Substitutions in a minibinder against a DUF4240 domain protein

A phenylalanine on one of the target's helices marked the site, with a tryptophan one turn away and acidic residues on either side. The target was a DUF4240 domain-containing protein from Alphaproteobacteria, possibly just one domain of it. All structures and binding outcomes here were computed estimates, and none was measured.

Target sequence: MTDDELIEAFESHRLTREAFTHEAHLRVGWIYLQRLPLGEACDTMARELLAWDVAFGLGDRYHETVTWAFMFIIHEKQLACGAKTFDAFLETNPDLMRKSPPFLAGYYKDATLESELARKNFLLPDVGR

Starting binder, 63 residues: MTDKEKIEAVLEKYEPHLSEKFEAKLRFYVDLKLAQGYSDAEVFEILTDFLEPAVRGKEEKGR

In the starting model, binder Phe22 and Phe50 both met that phenylalanine, target Phe72. The binder's second helix crossed target Trp68, and its second and third helices lay against a target loop running from Asn121 to Arg129. Every substitution was made in the binder. Each mutant was built on and compared with the baseline, meaning the best design up to that point.

Changing lysine 25 to tyrosine gave a much lower predicted affinity. Lys25, on the second helix, had formed a salt bridge with target Glu64 and rested against target Trp68. Losing the charge pair may have mattered in this background, but the mutant could not be placed reliably on the target, so the cause stayed open.

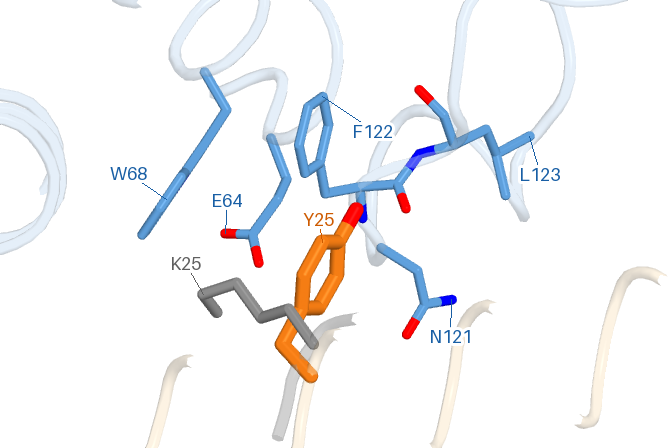
Lysine 25 to tyrosine, overlaid on the earlier pose, with the old side chain gray, the new one orange, and target Glu64, Trp68 and Asn121 to Leu123 blue. Each close-up shows one of several predicted models, with close polar atoms joined by dashes; the text goes by what most predictions agree on, which may be fewer bonds.

At the same position, lysine 25 to aspartate was disfavored by the calculation. No dependable bound arrangement emerged. A short, negative side chain where lysine had paired with target Glu64 would plausibly turn attraction into repulsion.

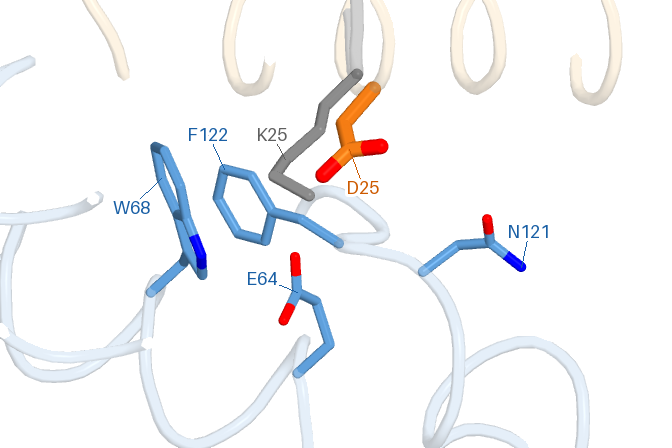
Lysine 25 to aspartate, with target Glu64, Trp68, Asn121 and Phe122.

A mutant combining serine 19 to arginine with phenylalanine 22 to aspartate was expected to be a far weaker binder. Ser19, in a loop, had touched target Gly39 and hydrogen-bonded to Asp43, while Phe22 had sat among target Trp68, Phe72 and Phe122. A carboxylate would probably be costly to bury among those rings, but the mutant's placement was uncertain and the two effects could not be separated.

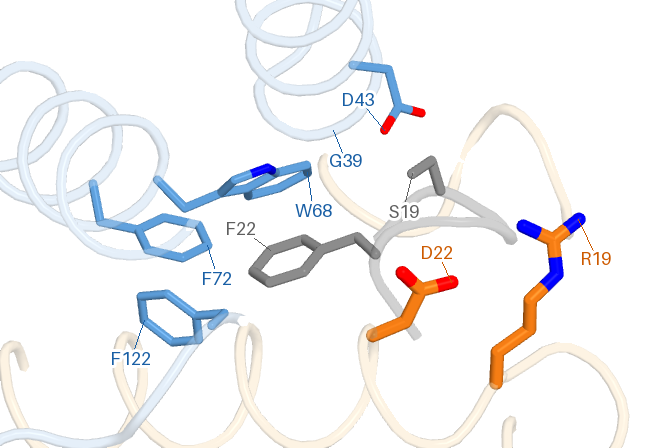
Serine 19 to arginine and phenylalanine 22 to aspartate, with target Gly39, Asp43, Trp68, Phe72 and Phe122.

Tyrosine 29 to asparagine was computed to be favorable, and this mutant became the baseline. The tyrosine, on the second helix, had leaned on target Leu123 and Leu124. Asparagine kept those contacts and added hydrogen bonds to the backbone of target Phe122 and Leu124. Its short amide can both donate and accept, which suits an exposed stretch of backbone. That apparently outweighed the contacts lost between binder Lys21, Leu26 and Ile46 and target Asp43, Leu124 and Arg129, respectively.

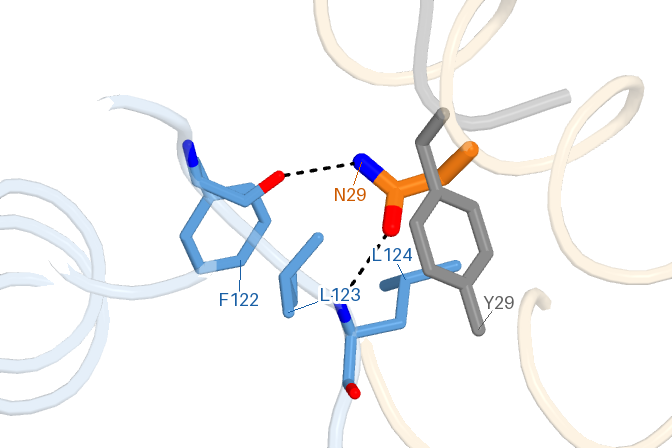
Tyrosine 29 to asparagine, with target Phe122, Leu123 and Leu124.

On the first helix, histidine 17 to tryptophan left predicted affinity about the same. Both side chains only grazed target Leu38 and Gly39, so the larger ring seemed to find nothing more to cover. His17 was retained.

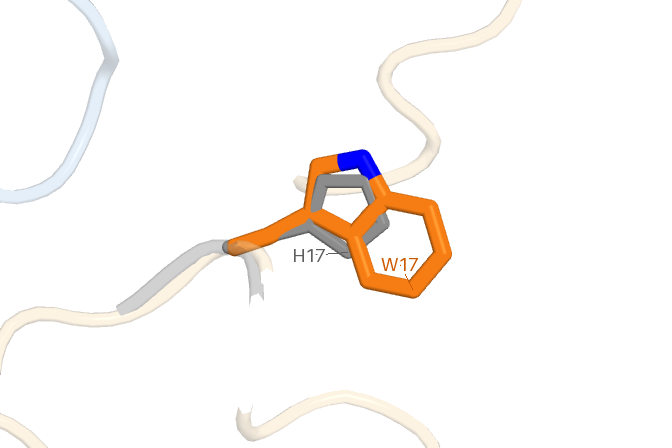
Histidine 17 to tryptophan, with no target residue close enough to be drawn.

Phenylalanine 50 to isoleucine, made together with leucine 51 to valine, was strongly disfavored by the calculation. From the third helix, Phe50 had joined target Phe72 to the target loop at Phe122, Leu124 and Pro125, whereas Leu51 had only brushed Phe72. The missing ring was the likelier cause, although two beta-branched residues could also have strained the helix. There was no trustworthy model of the complex to decide the matter.

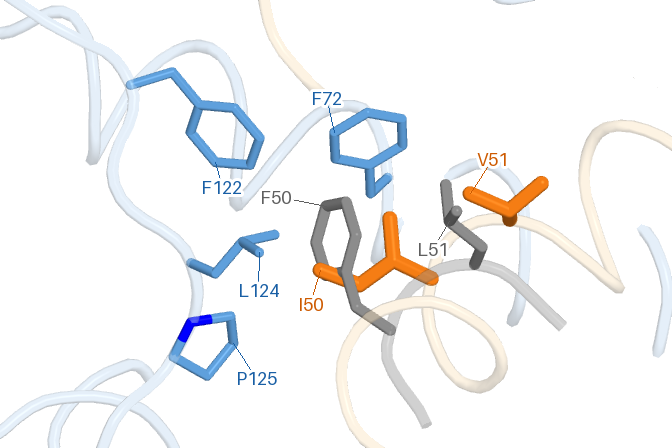
Phenylalanine 50 to isoleucine and leucine 51 to valine, with target Phe72, Phe122, Leu124 and Pro125.

Pairing phenylalanine 22 to tryptophan with asparagine 29 to phenylalanine was expected to reduce affinity sharply. In the baseline, Phe22 sat against target Trp68, Phe72 and Phe122, and Asn29 bonded to the target loop's backbone. A phenyl ring at position 29 could not supply those hydrogen bonds. This was a plausible explanation, though the mutant's position was unresolved and the added bulk at 22 might have contributed.

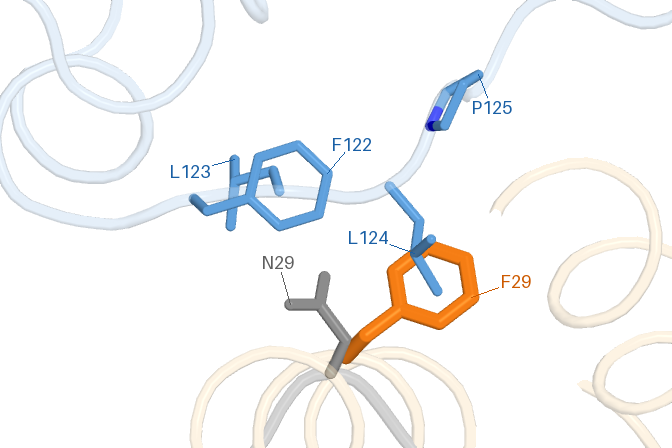
Asparagine 29 to phenylalanine, overlaid on the earlier pose, with target Phe122, Leu123, Leu124 and Pro125.

With phenylalanine 50 to valine alone, predicted affinity was lower. Valine still reached target Leu124 but no longer Phe72, Phe122 or Pro125. Binder Phe22 also came away from target Phe72 and Phe122, and binder Ala54 from Phe72. New contacts from binder Lys21 to target Asp43 and from binder Phe22 to target Leu38 did not compensate. The large ring at 50 therefore appeared to support the packing around it, and it stayed.

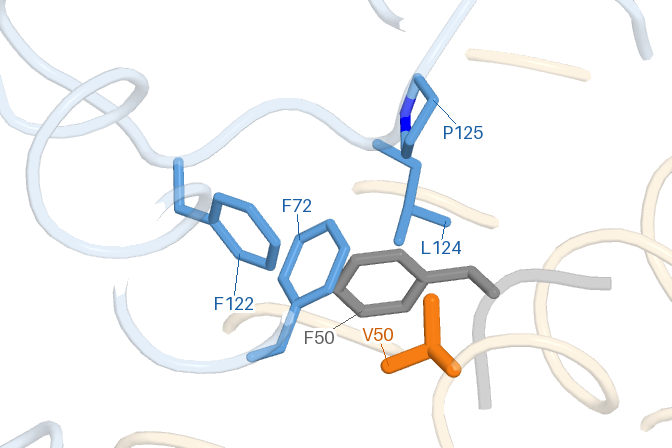
Phenylalanine 50 to valine, with target Phe72, Phe122, Leu124 and Pro125.

Glutamate 59 to threonine made no appreciable difference to the calculation. This position lay in the binder's C-terminal loop, where neither side chain held a lasting contact with the target. The baseline was unchanged.

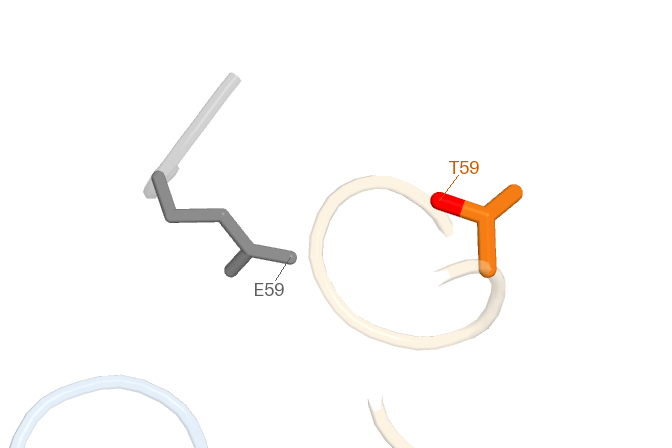
Glutamate 59 to threonine, with the old binder overlaid on the new pose and no target residue within drawing range.

Proline 53 to tryptophan was expected to enhance affinity greatly, and it joined Asn29 in the baseline. Proline had touched only target Glu76. The indole spread across target Phe72, Ile73, Glu76 and Tyr107, and the new residue also hydrogen-bonded to Glu76. A broad ring carrying an NH donor seemed well matched to a nonpolar patch with an acidic rim, and removing proline may also have steadied the third helix. The binder shifted, bringing its Lys21 onto target Asp43 and its Phe22 onto target Leu38, while Phe22 left target Phe122 and Ile46 left target Leu124.

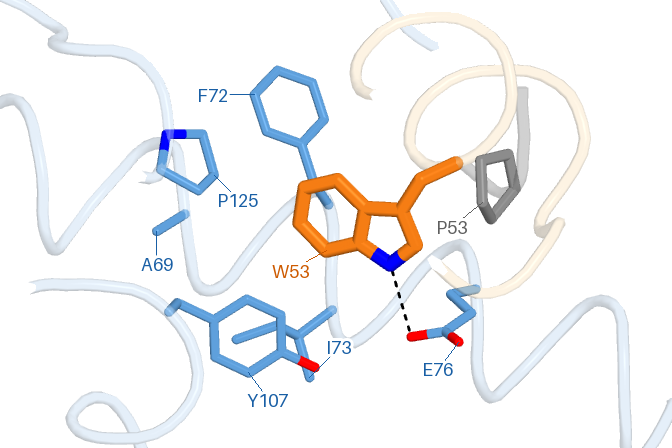
Proline 53 to tryptophan, with target Ala69, Phe72, Ile73, Glu76, Tyr107 and Pro125.

At the C terminus, arginine 63 to lysine was computed to be roughly neutral and was not kept. Arginine had hydrogen-bonded to the backbone of target Gly106 and lain against Tyr107. Lysine made no persistent contact, and binder Glu59 came near the like charge of target Glu76. Since these changes cost so little, the terminal contacts were probably loose ones.

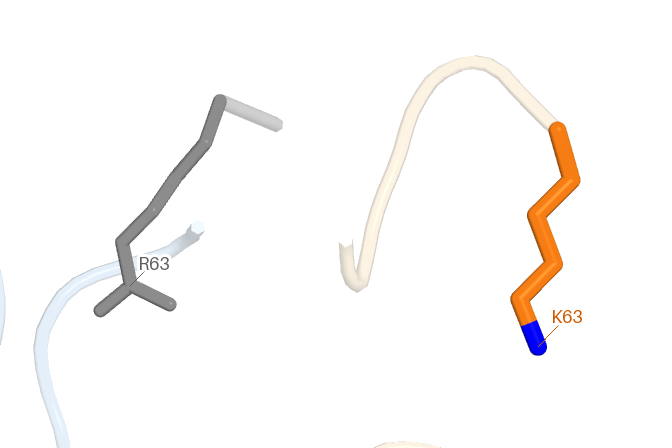
Arginine 63 to lysine, with the old binder overlaid on the new pose and no target residue near enough to show.

Lysine 25 to tyrosine, this time with glutamate 60 to leucine, gave a higher predicted affinity, and both entered the baseline. Tyr25 replaced the salt bridge to target Glu64 with a hydrogen bond and lay against target Glu64, Trp68, Asn121 and Phe122. Binder Lys21 left target Asp43, took over the salt bridge and reached Trp68. In the binder's tail, Glu60 had scarcely met target Pro125, whereas Leu60 settled on both Pro125 and Tyr107, a surface suited to a nonpolar side chain. Neither substitution could be credited alone. Tyr25 had been strongly disfavored in the starting design, so its effect seemed to depend on the surrounding sequence.

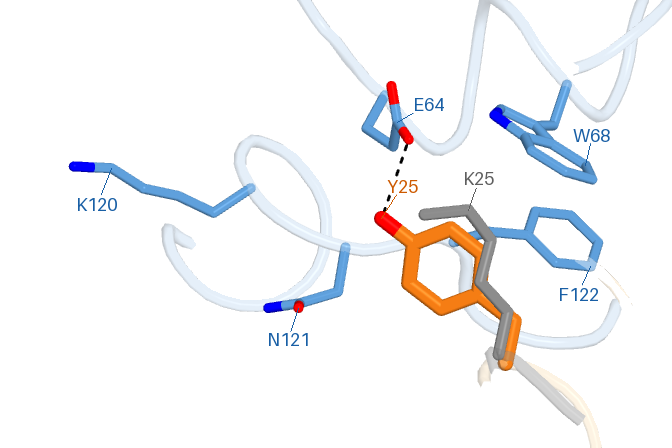
Lysine 25 to tyrosine, with target Glu64, Trp68, Lys120, Asn121 and Phe122.

Made by itself, phenylalanine 22 to tryptophan was neither favored nor disfavored, and Phe22 remained. Tryptophan kept the contacts with target Leu38, Trp68 and Phe72 and added Gly39. This tolerance pointed to Phe29 as the problem in the earlier double mutant, although the baseline had changed in between.

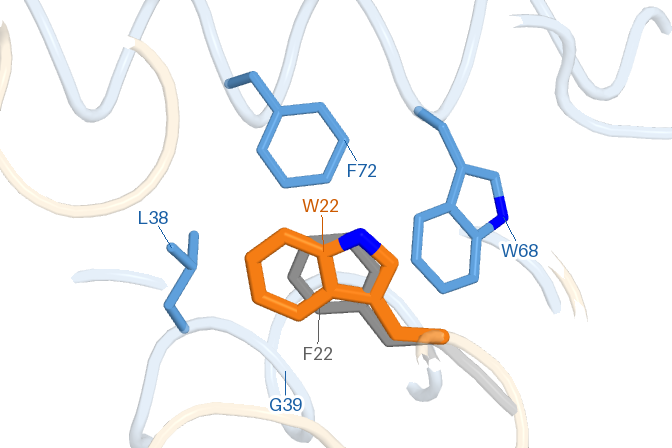
Phenylalanine 22 to tryptophan, with target Leu38, Gly39, Trp68 and Phe72.

After lysine 61 to arginine, predicted affinity was essentially level. In this baseline the tail lysine only skimmed target Arg129, and arginine made similarly faint contact with target Val127 and Arg129. The charge was conserved, no firm interaction appeared, and the substitution was set aside.

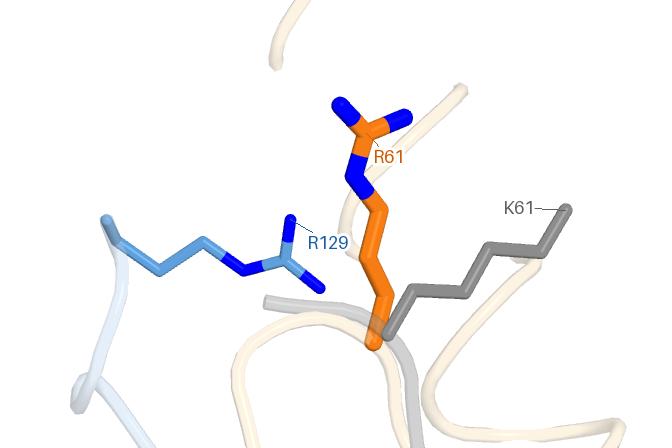
Lysine 61 to arginine, with target Arg129.

The phenylalanine 22 to methionine mutant was expected to bind about as well as the baseline, which it did not replace. The flexible side chain covered target Leu38, Trp68 and Phe72 as the ring had, and also reached Cys42. Position 22 thus seemed to need nonpolar bulk more than aromaticity.

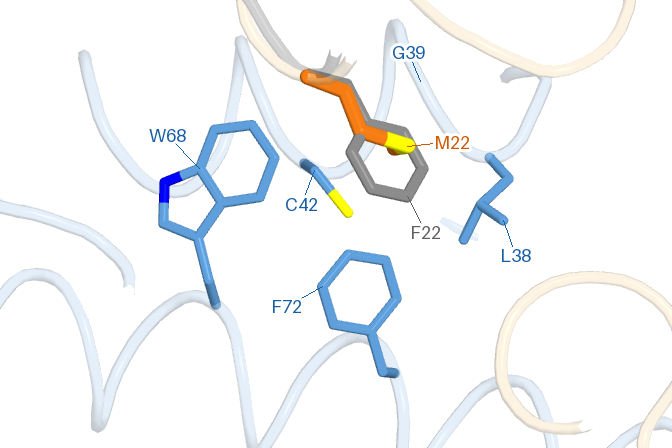
Phenylalanine 22 to methionine, with target Leu38, Gly39, Cys42, Trp68 and Phe72.

Phenylalanine 28 to valine had little computed effect and was not carried forward. The ring had rested on target Asn121 from the second helix, and valine had no regular partner on the target. That contact with a polar loop residue presumably contributed little.

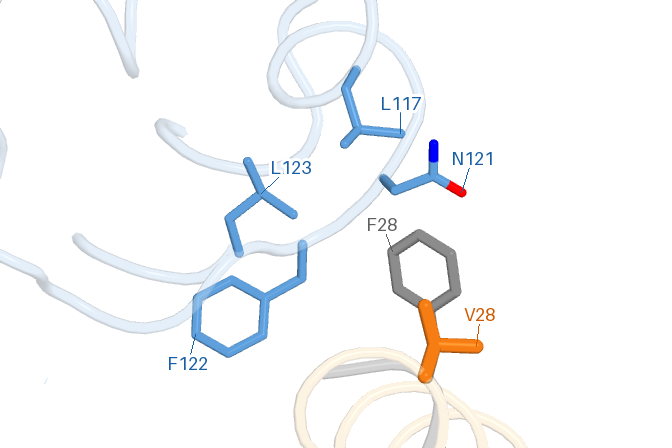
Phenylalanine 28 to valine, with target Leu117, Asn121, Phe122 and Leu123.

For tyrosine 25 to histidine, predicted affinity was comparable to the baseline, so Tyr25 stayed. Histidine preserved the hydrogen bond to target Glu64 and the packing against Glu64, Trp68 and Phe122, losing only Asn121. A smaller polar ring apparently did the same job.

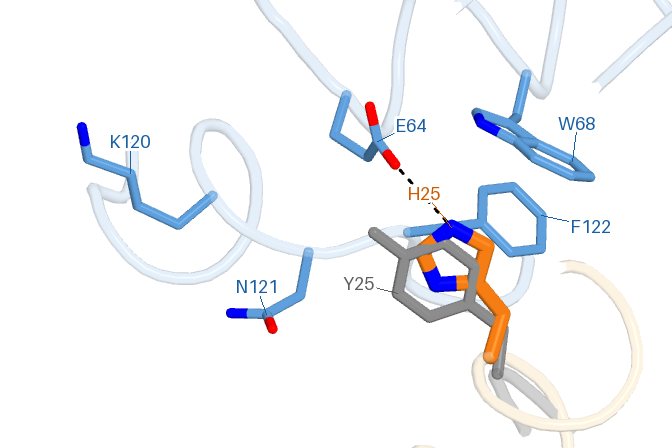
Tyrosine 25 to histidine, with target Glu64, Trp68, Lys120, Asn121 and Phe122.

Tyrosine 25 to lysine, combined with alanine 54 to isoleucine, was computed to be unfavorable. Lys25 regained its salt bridge to target Glu64 and still touched Trp68, but gave up Asn121 and Phe122. Binder Lys21 withdrew from target Glu64 and Trp68 to Asp43. On the third helix, Ile54 kept alanine's contact with target Phe72 and its backbone hydrogen bond to His75, and it reached target Leu38 as binder Phe22 lost that contact. Either thinner packing at 25 or crowding at 54 could have been responsible, and neither substitution was kept.

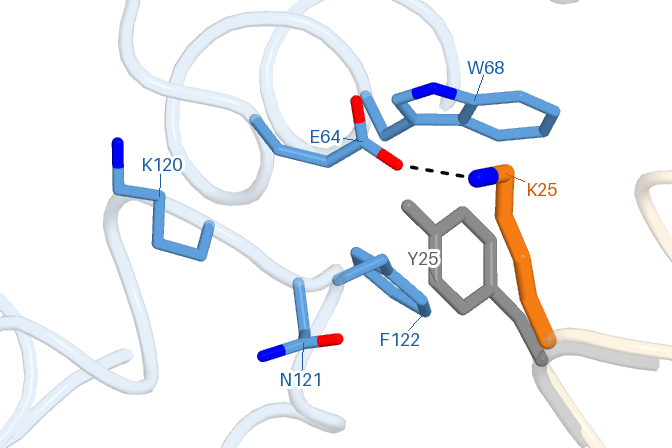
Tyrosine 25 to lysine, with target Glu64, Trp68, Lys120, Asn121 and Phe122.

The best design overall carried tyrosine 29 to asparagine, proline 53 to tryptophan, lysine 25 to tyrosine and glutamate 60 to leucine. Its interface was modelled with confidence, and it was expected to be a much stronger binder than the start.

Final sequence: MTDKEKIEAVLEKYEPHLSEKFEAYLRFNVDLKLAQGYSDAEVFEILTDFLEWAVRGKELKGR

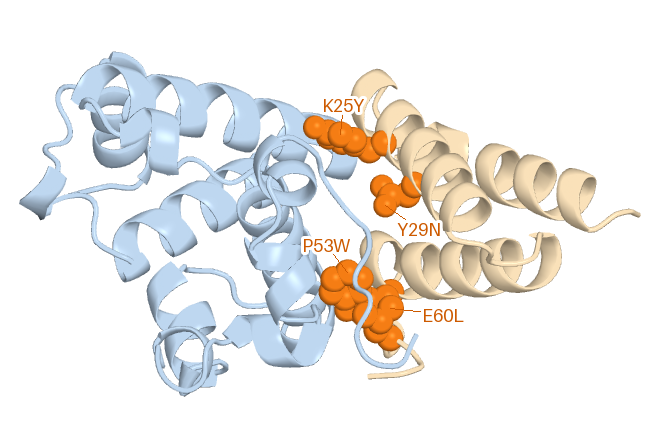
The whole final complex, with the target pale blue, the binder pale orange and the side chains that differ from the start as orange spheres.

Taken together, the predictions favored a binder that surrounded target Phe72 with large nonpolar side chains. These were phenylalanine at binder position 50, tryptophan at 53 with its hydrogen bond to target Glu76, and phenylalanine, tryptophan or methionine at 22. Beside the target loop they favored asparagine at 29, a small amide able to bond to the backbone. With those in place, tyrosine at 25 and leucine at 60 were favored as a pair, with binder Lys21 supplying the charge opposite target Glu64, and histidine served about equally at 25.

The calculations disfavored a small branched residue at 50 and, in the starting background, aspartate or tyrosine alone at 25. They also disfavored the double mutants that brought Arg19 with Asp22, Trp22 with Phe29, or Lys25 with Ile54, although individual blame remained an inference. The substitutions tried at the peripheral binder positions 17, 28, 59, 61 and 63 made little difference to predicted affinity.